# Mutating a nanobody against a HigA antitoxin

The surface this nanobody covers is a patch of helices and connecting loops, with aromatic and aliphatic side chains lying among polar and charged ones. It belongs to a HigA family addiction module antidote protein from Desulfovibrionaceae. Every structure here, and every gain, loss or tie, is a computed estimate and not a measurement.

The target sequence: MADFTPIHPGEVLLKDFIEPLEVSHDKLAADLCTSEQHMGEIITGNRSITVETAMRLASFFGTSPQFWLNMQHQYDLVVFQKNNGGNGC

The starting nanobody: QVQLQESGGGLVQAGGSLRLSCAASGSTLSNNIMGWYRQAPGKLRELVAAILNPDTILYADSVKGRFTISRDNAKNTVYLQMNSLKAEDTAVYYCNAALVSDFGLDRYWGQGTQVTVSS

The predicted pose of the binder on its target:
């Protein structure tokens, strides 16, 4: 497997949405029905985007939920492969 | 090949009004994040206003109550109505579109239109 750092969807949320649109963190956390701490964990890559979070992000920003879920899925697959190296069990 | 073309800039006296237009070709704007940004000489580009999909609207604090962003889907055009203009509104104004699919994001910029507000 080529060694590269996968992009967490939280990084995309921060760099491509929150920062360019200057969205306040407290307003976004409220619209996601979550705490600012919980949202901060997503942004730093320490928490996965769930289906519920993906649906709320899609509603707020006008994306599809699949945009967020596909990125999370890709991230999880790469991380699993790096950590397990093809381990059968 | 999305292309964005701004128009409507010019010279205006403080307190006056201008309406900027951003016409798109190569894709429809109706399902995209659209925004207006501005850059004054020696400053970083900053957000002025954005329309998200669904029609959530964001404004910079410095323009709230004076500027209005709107979208005309039939004309594939986004507008920025600028009222009560101030000297500090002098900048090049850029239109931006973010096209988001299930698999990625593409971002497009117009060439910009100059707005100059004289005292």
């Amino acid at each position: 497997m080529a060694d590269f750092t996968p992009i967490h969807p939280g990084e995309v949320l921060l760099k491509d949405f929150i920062e360019p649109l200057e969205v306040s963190h407290d307003k976004l956390a409220a619209d996601l029905c979550t705490s600012e701490q919980h949202m901060g964990e997503i942004i730093t890559g320490n928490r996965s985007i769930t289906v519920e979070t993906a649906m709320r992000l899609a509603s707020f920003f006008g994306t599809s939920p699949q945009f967020w879920l596909n990125m999370q899925h890709q991230y999880d697959l790469v991380v699993f492969q790096k950590n397990n190296g093809g381990n059968g069990c | 090949q999305v292309q964005l073309q701004e128009s409507g800039g010019g010279l205006v006296q403080a307190g006056g009004s201008l309406r900027l237009s951003c016409a798109a070709s190569g894709s429809t704007l109706s399902n995209n994040i659209m925004g207006w940004y501005r850059q004054a000489p020696g400053k970083l580009r900053e957000l002025v206003a954005a329309i998200l999909n669904p029609d959530t609207i964001l404004y910079a604090d410095s323009v709230k109550g004076r500027f209005t962003i709107s979208r005309d889907n039939a004309k594939n055009t986004v507008y920025l109505q600028m009222n009560s203009l101030k000297a500090e509104d002098t900048a090049v104004y850029y239109c931006n579109a973010a096209l988001v699919s299930d698999f990625g994001l593409d971002r497009y910029w117009g060439q910009g239109t100059q707005v100059t507000v004289s005292s």

Residues are numbered sequentially along each chain, without an antibody numbering scheme. In the starting model, the binder's I33 and L52 cover parts of a hydrophobic patch formed by the target's F17, L21, F60 and F61. Framework residues Y37 and L47 meet the target from P20 to E22, while CDR3 lies across its D16, F17, T63, S64, Q66, F67 and N70. Mutations are always in the binder, and each mutant is built on the running best and compared with it.

1. What does N31V do in CDR1? The calculation is indifferent to it. Neither asparagine nor valine holds a steady contact with the target. Elsewhere, the binder's N32 gains a hydrogen bond to the backbone of target G62 and its L58 meets target L21, with no net benefit. The starting design remains the running best.

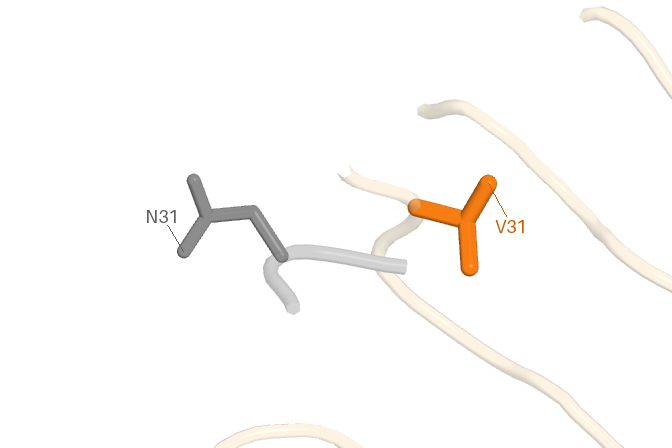
N31V with the old binder overlaid on the new pose, the old side chain gray and the new one orange; target residues, blue in these close-ups, are too distant to appear here. Dashes in these pictures mark polar contacts in a single prediction; the discussion ignores those that don't recur across predictions.

2. How does S101N fare in CDR3? It underperforms in silico and is dropped. Serine only grazes the target's S64 and F67, and asparagine grazes just F67. The neighbors change more: binder V100 leaves target T63, and binder D102 loses its hydrogen bond to S64 and its contact with Q66. These losses seem to outweigh new contacts from binder L105 and R107 to target D16 and P20.

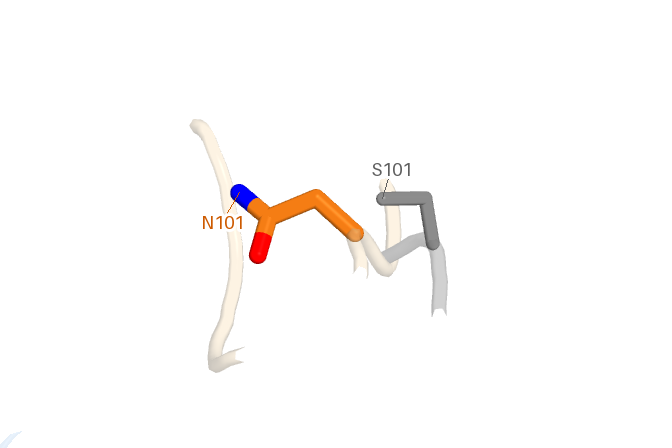
S101N with the old binder overlaid on the new pose and no target residue near enough to draw.

3. What about N31S? It performs about the same in silico, so the running best stands. Serine just brushes the target's G62, where asparagine has no steady contact. With valine also neutral, this position appears to contribute little.

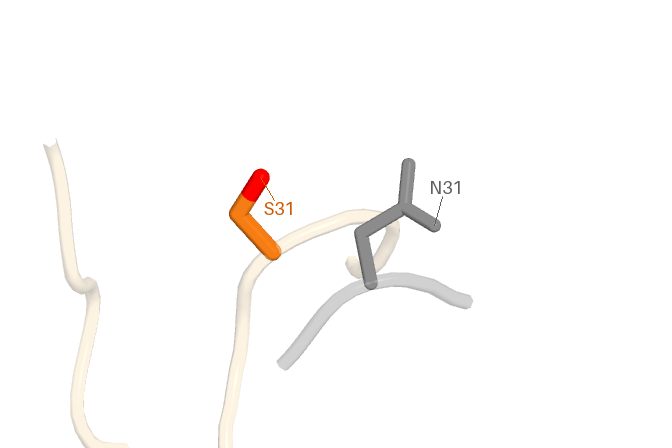
N31S, with no target residue close enough to show.

4. What comes of N53T + S101N + F103Y + G104K? The combination is favored by the calculation and becomes the running best. In CDR2, T53 gives up a backbone-to-backbone hydrogen bond with target G62 and lightly touches S59 through G62. In CDR3, Y103 rests against target N70 as phenylalanine did, while N101 and K104 stay peripheral. The contacts do not explain the gain, and no single mutation can take the credit, though S101N evidently can belong to a favored set despite losing on its own.

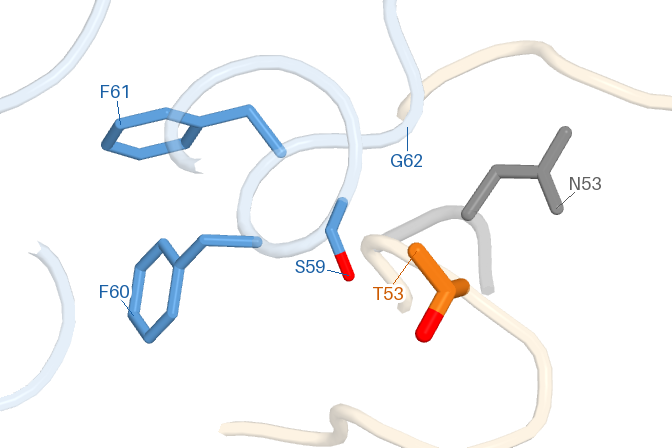
N53T beside the target's S59, F60, F61 and G62.

5. What happens with T56R in CDR2? It is expected to enhance affinity and is carried forward. Threonine scarcely reaches the target's F60. Arginine lies against that residue, hydrogen bonds to its backbone and forms a salt bridge with the target's D31. A long side chain with a positive tip suits an aromatic ring next to an acid, and these gains apparently outweigh the like charge of nearby target K27.

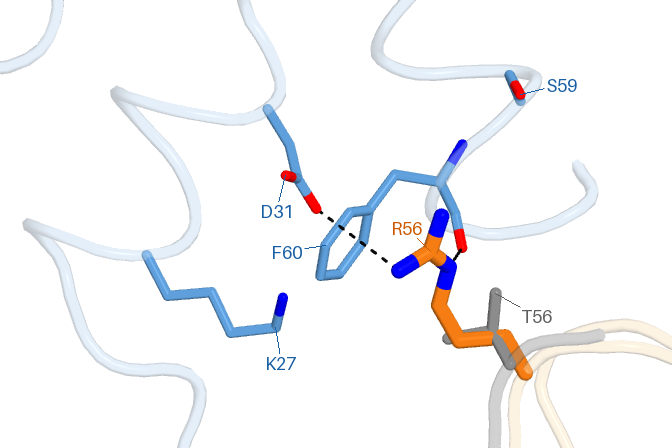
T56R with the target's K27, D31, S59 and F60.

6. How does L105Y compare in CDR3? The calculation disfavors it, and leucine stays. Leucine sits against the target's F17 and F67. Tyrosine keeps F67, reaches V12 and D16 and hydrogen bonds to D16, but loses F17. The likely lesson is that a new polar contact here does not repay the loss of a snug hydrophobic fit.

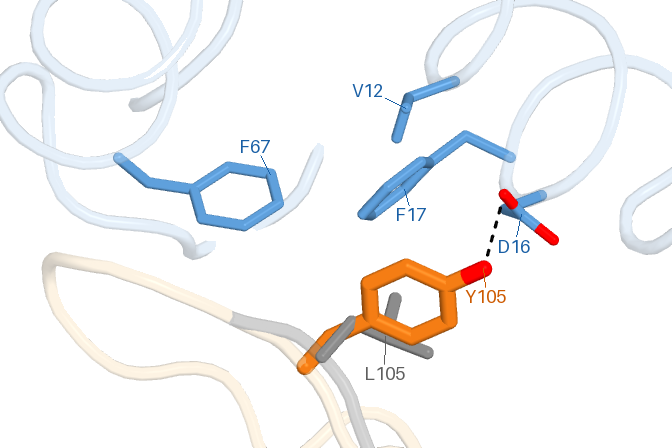
L105Y among the target's V12, D16, F17 and F67.

7. What is the effect of I33S + T53A + D102S + L105E? This mutant underperforms badly in silico and is discarded. It cannot be placed on the target with confidence, so only the old contacts can guide us. Binder I33 and L105 both cover target F17, and they become a small polar residue and an acid. D102, which hydrogen bonds to target S64, is shortened too. Losing hydrophobic cover is a plausible cause, but the mutations cannot be separated.

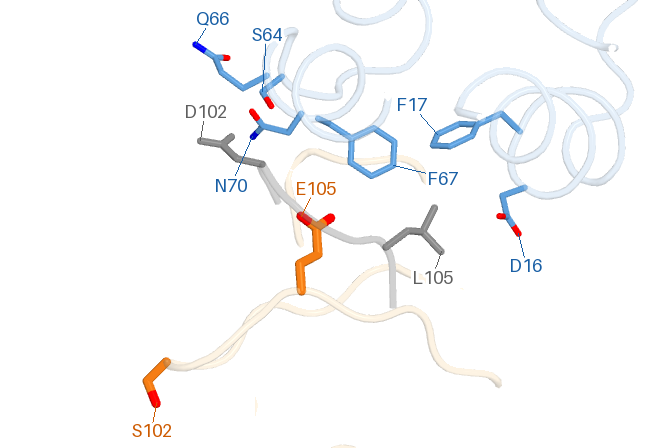
D102S and L105E laid onto the earlier design's pose, near the target's D16, F17, S64, Q66, F67 and N70.

8. Where does T53I + D102F + Y103N + L105F land? It is expected to reduce affinity sharply and is not kept. Several nonpolar contacts appear: I53 meets target G62, F102 lies against S64 and Q66, and F105 adds D16 to F17 and F67. However, position 102 loses its hydrogen bonds to target S64 and N70, and N103 only skims N70. This polar edge of the site may need hydrogen bonding partners more than added bulk.

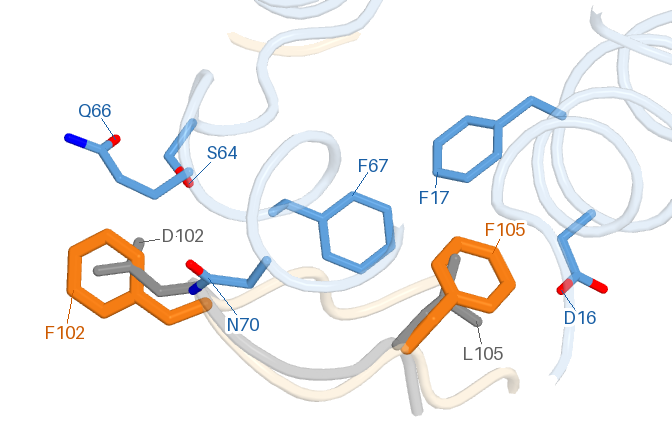
D102F and L105F with the target's D16, F17, S64, Q66, F67 and N70.

9. And I33N + Y103F + K104S + L105P? The calculation strongly disfavors the set, leaving the running best unchanged. No reliable complex emerges. Phenylalanine at 103 already met target N70 in the starting design, and K104 hardly touches the target, so suspicion falls on the other two. Asparagine replaces a hydrophobic partner of target F17, and proline may constrain CDR3 where leucine met F17 and F67.

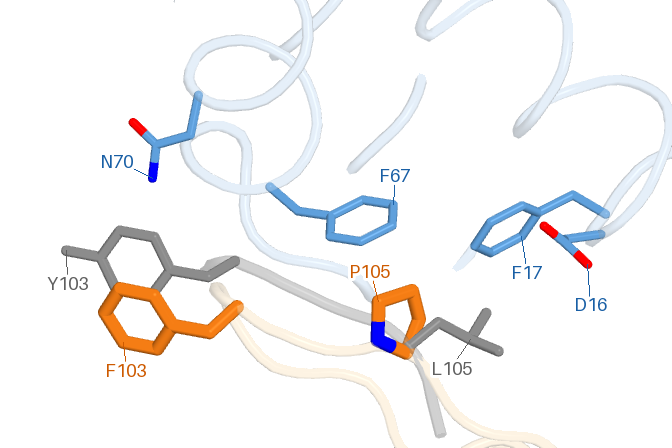
L105P and Y103F laid onto the earlier design's pose, beside the target's D16, F17, F67 and N70.

10. What does N31D + I33M + A50P + L105H bring? A large drop in affinity is expected, and the mutant is set aside. Its pose is too uncertain to read. Binder N31 and A50 had only glancing contacts, with target G62 and L21 respectively, but proline could disturb the strand at the start of CDR2. I33 and L105 are again replaced together, which may unsettle the packing around target F17.

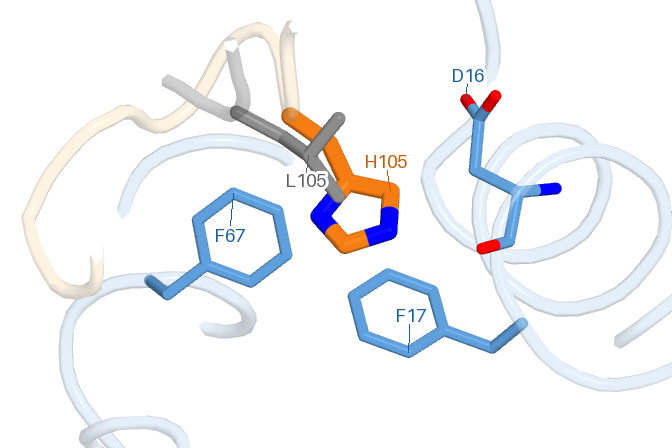
L105H laid onto the earlier design's pose, next to the target's D16, F17 and F67.

11. What does A98L do at the base of CDR3? It outperforms the running best in silico and takes its place. Alanine makes no steady contact, whereas leucine reaches the target's F17. Binder I33 also gains target F61, L105 gains D16, and R107 gains P20. Leucine probably fills spare room beside the aromatic ring and helps its neighbors settle.

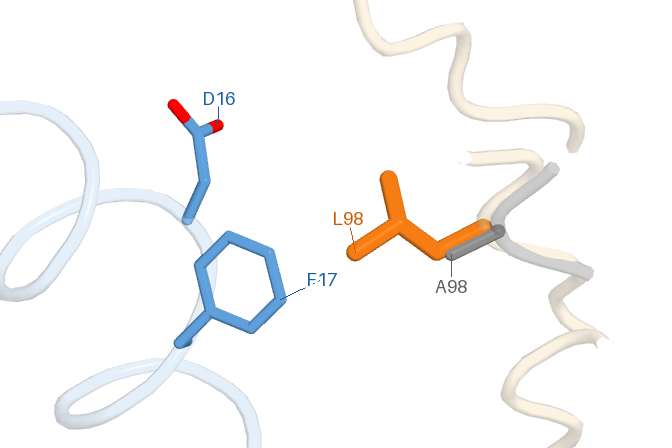
A98L beside the target's D16 and F17.

12. What follows from I33G? The mutation is disfavored by the calculation, so isoleucine stays. Isoleucine bridges the target's F17, L21 and F61, while glycine has no side chain and keeps no steady contact. With nothing else mutated, this is direct support for the value of I33, most likely as cover for the hydrophobic patch.

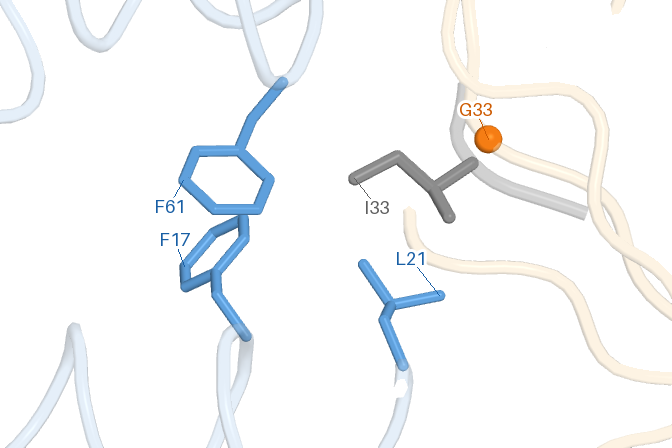
I33G with the target's F17, L21 and F61.

13. How does I33A + L98H + N101K + Y103I perform? It underperforms by a wide margin in silico and is not adopted. The model offers no trustworthy binding pose. Alanine shrinks one partner of target F17 and histidine makes another more polar, which could weaken the center of the interface. The tyrosine against target N70 is also replaced and a charge arrives at peripheral position 101, so the cause remains shared or unknown.

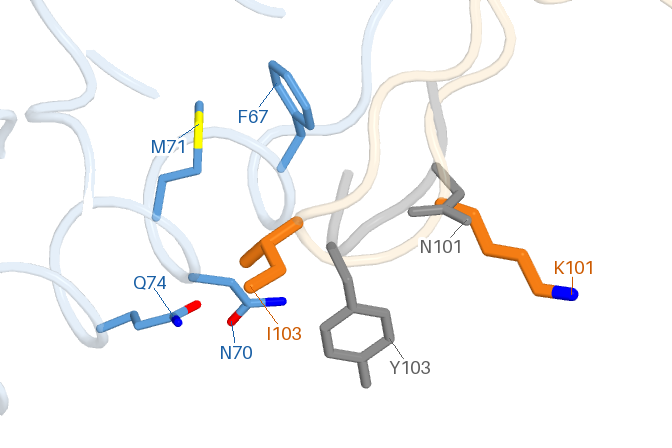
Y103I and N101K with the target's F67, N70, M71 and Q74.

14. What about R56T + N101S + K104S + L105P? These are heavily disfavored by the calculation, and none is retained. Threonine at 56 gives up the salt bridge to target D31 and the hydrogen bond to F60, undoing an earlier gain. P105 touches target V12, D16 and F67 but misses F17, as tyrosine did. Both serines merely graze F67, and binder D102 loses its hold on target S64 and Q66. The damage seems spread across CDR2 and CDR3.

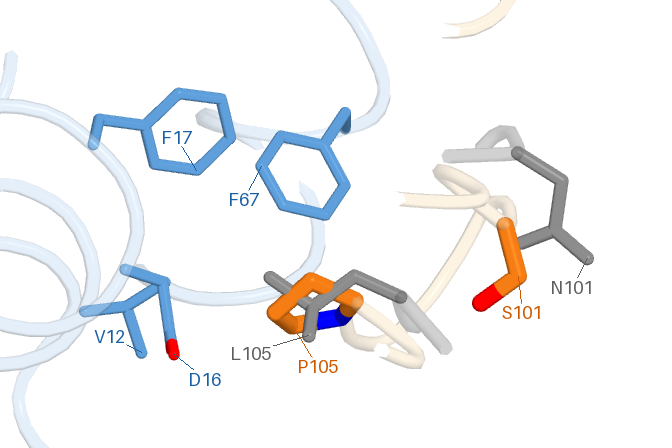
L105P and N101S near the target's V12, D16, F17 and F67.

15. What results from R56P + L98T + D102N + L105K? The set is expected to reduce affinity greatly, and the running best holds. No dependable pose is found. Proline cannot reproduce arginine's salt bridge to target D31, and D102N removes the charge beside target S64. The leucines against target F17 become a shorter polar residue and a charged one. Any of these could contribute.

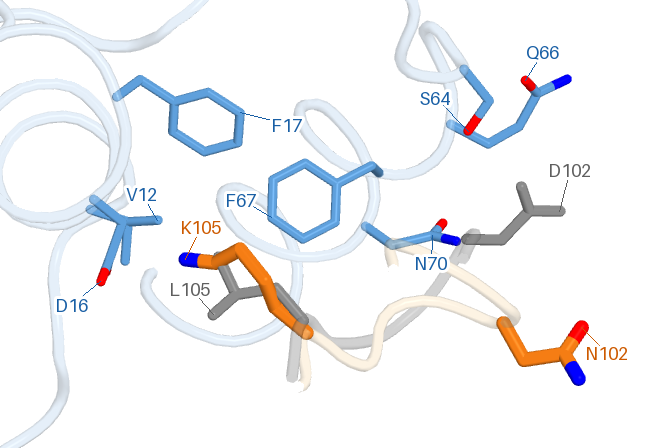
L105K and D102N laid onto the earlier design's pose, with the target's V12, D16, F17, S64, Q66, F67 and N70.

16. How does T53Q + R56Y + L98I + R107N fare? In silico it underperforms severely and is rejected. Q53 gains a hydrogen bond to the backbone of target S59, but Y56 keeps only the packing against F60, losing arginine's polar contacts. I98 no longer reaches target F17, hinting that side chain shape matters as well as hydrophobicity. N107 loses both the hydrogen bond to the backbone of target D16 and the contact with P20.

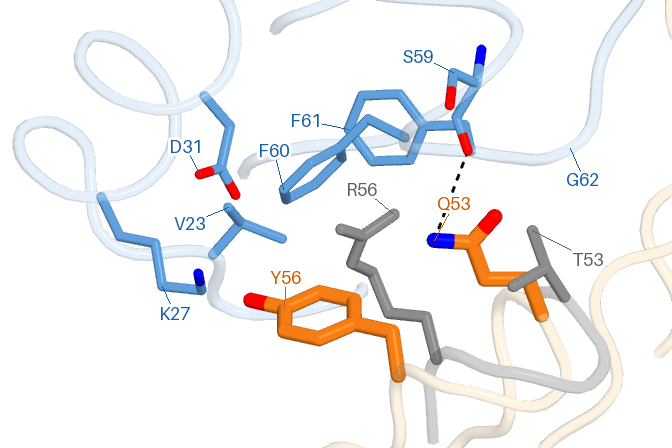
R56Y and T53Q with the target's V23, K27, D31, S59, F60, F61 and G62.

The overall best is mutant 11, which carries N53T + T56R + A98L + S101N + F103Y + G104K. It far outperforms the starting nanobody in silico, and its interface is predicted with confidence.

Its sequence: QVQLQESGGGLVQAGGSLRLSCAASGSTLSNNIMGWYRQAPGKLRELVAAILTPDRILYADSVKGRFTISRDNAKNTVYLQMNSLKAEDTAVYYCNALLVNDYKLDRYWGQGTQVTVSS

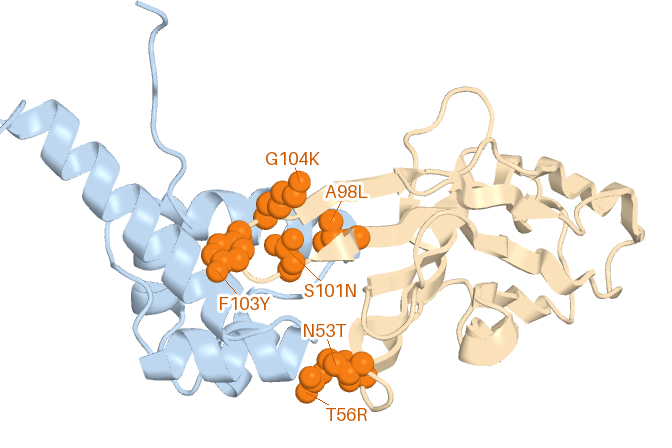
The final complex, with the target pale blue, the binder pale orange and the side chains that differ from the start as orange spheres.

What does this target want from a binder? The predictions favor aliphatic side chains around its F17: isoleucine at binder position 33, also covering L21 and F61, and leucines at 98 and 105, the latter also meeting F67. They favor arginine at 56, where it reaches both the target's D31 and F60. Each of these choices is supported by a single mutation.

The modelled interface also relies on binder D102 for hydrogen bonds to target S64 and N70, an aromatic ring at 103 against N70, and R107 at D16 and P20, although these are only changed in combinations. Binder Y37, L47, L52 and V100 make contacts but are never varied, and position 31 tolerates valine or serine. The predictions argue against stripping the side chain from 33 or placing tyrosine at 105. Less directly, they also discourage polar or charged residues facing target F17, prolines in these loops, and trading hydrogen bonds at the polar edge for hydrophobic bulk.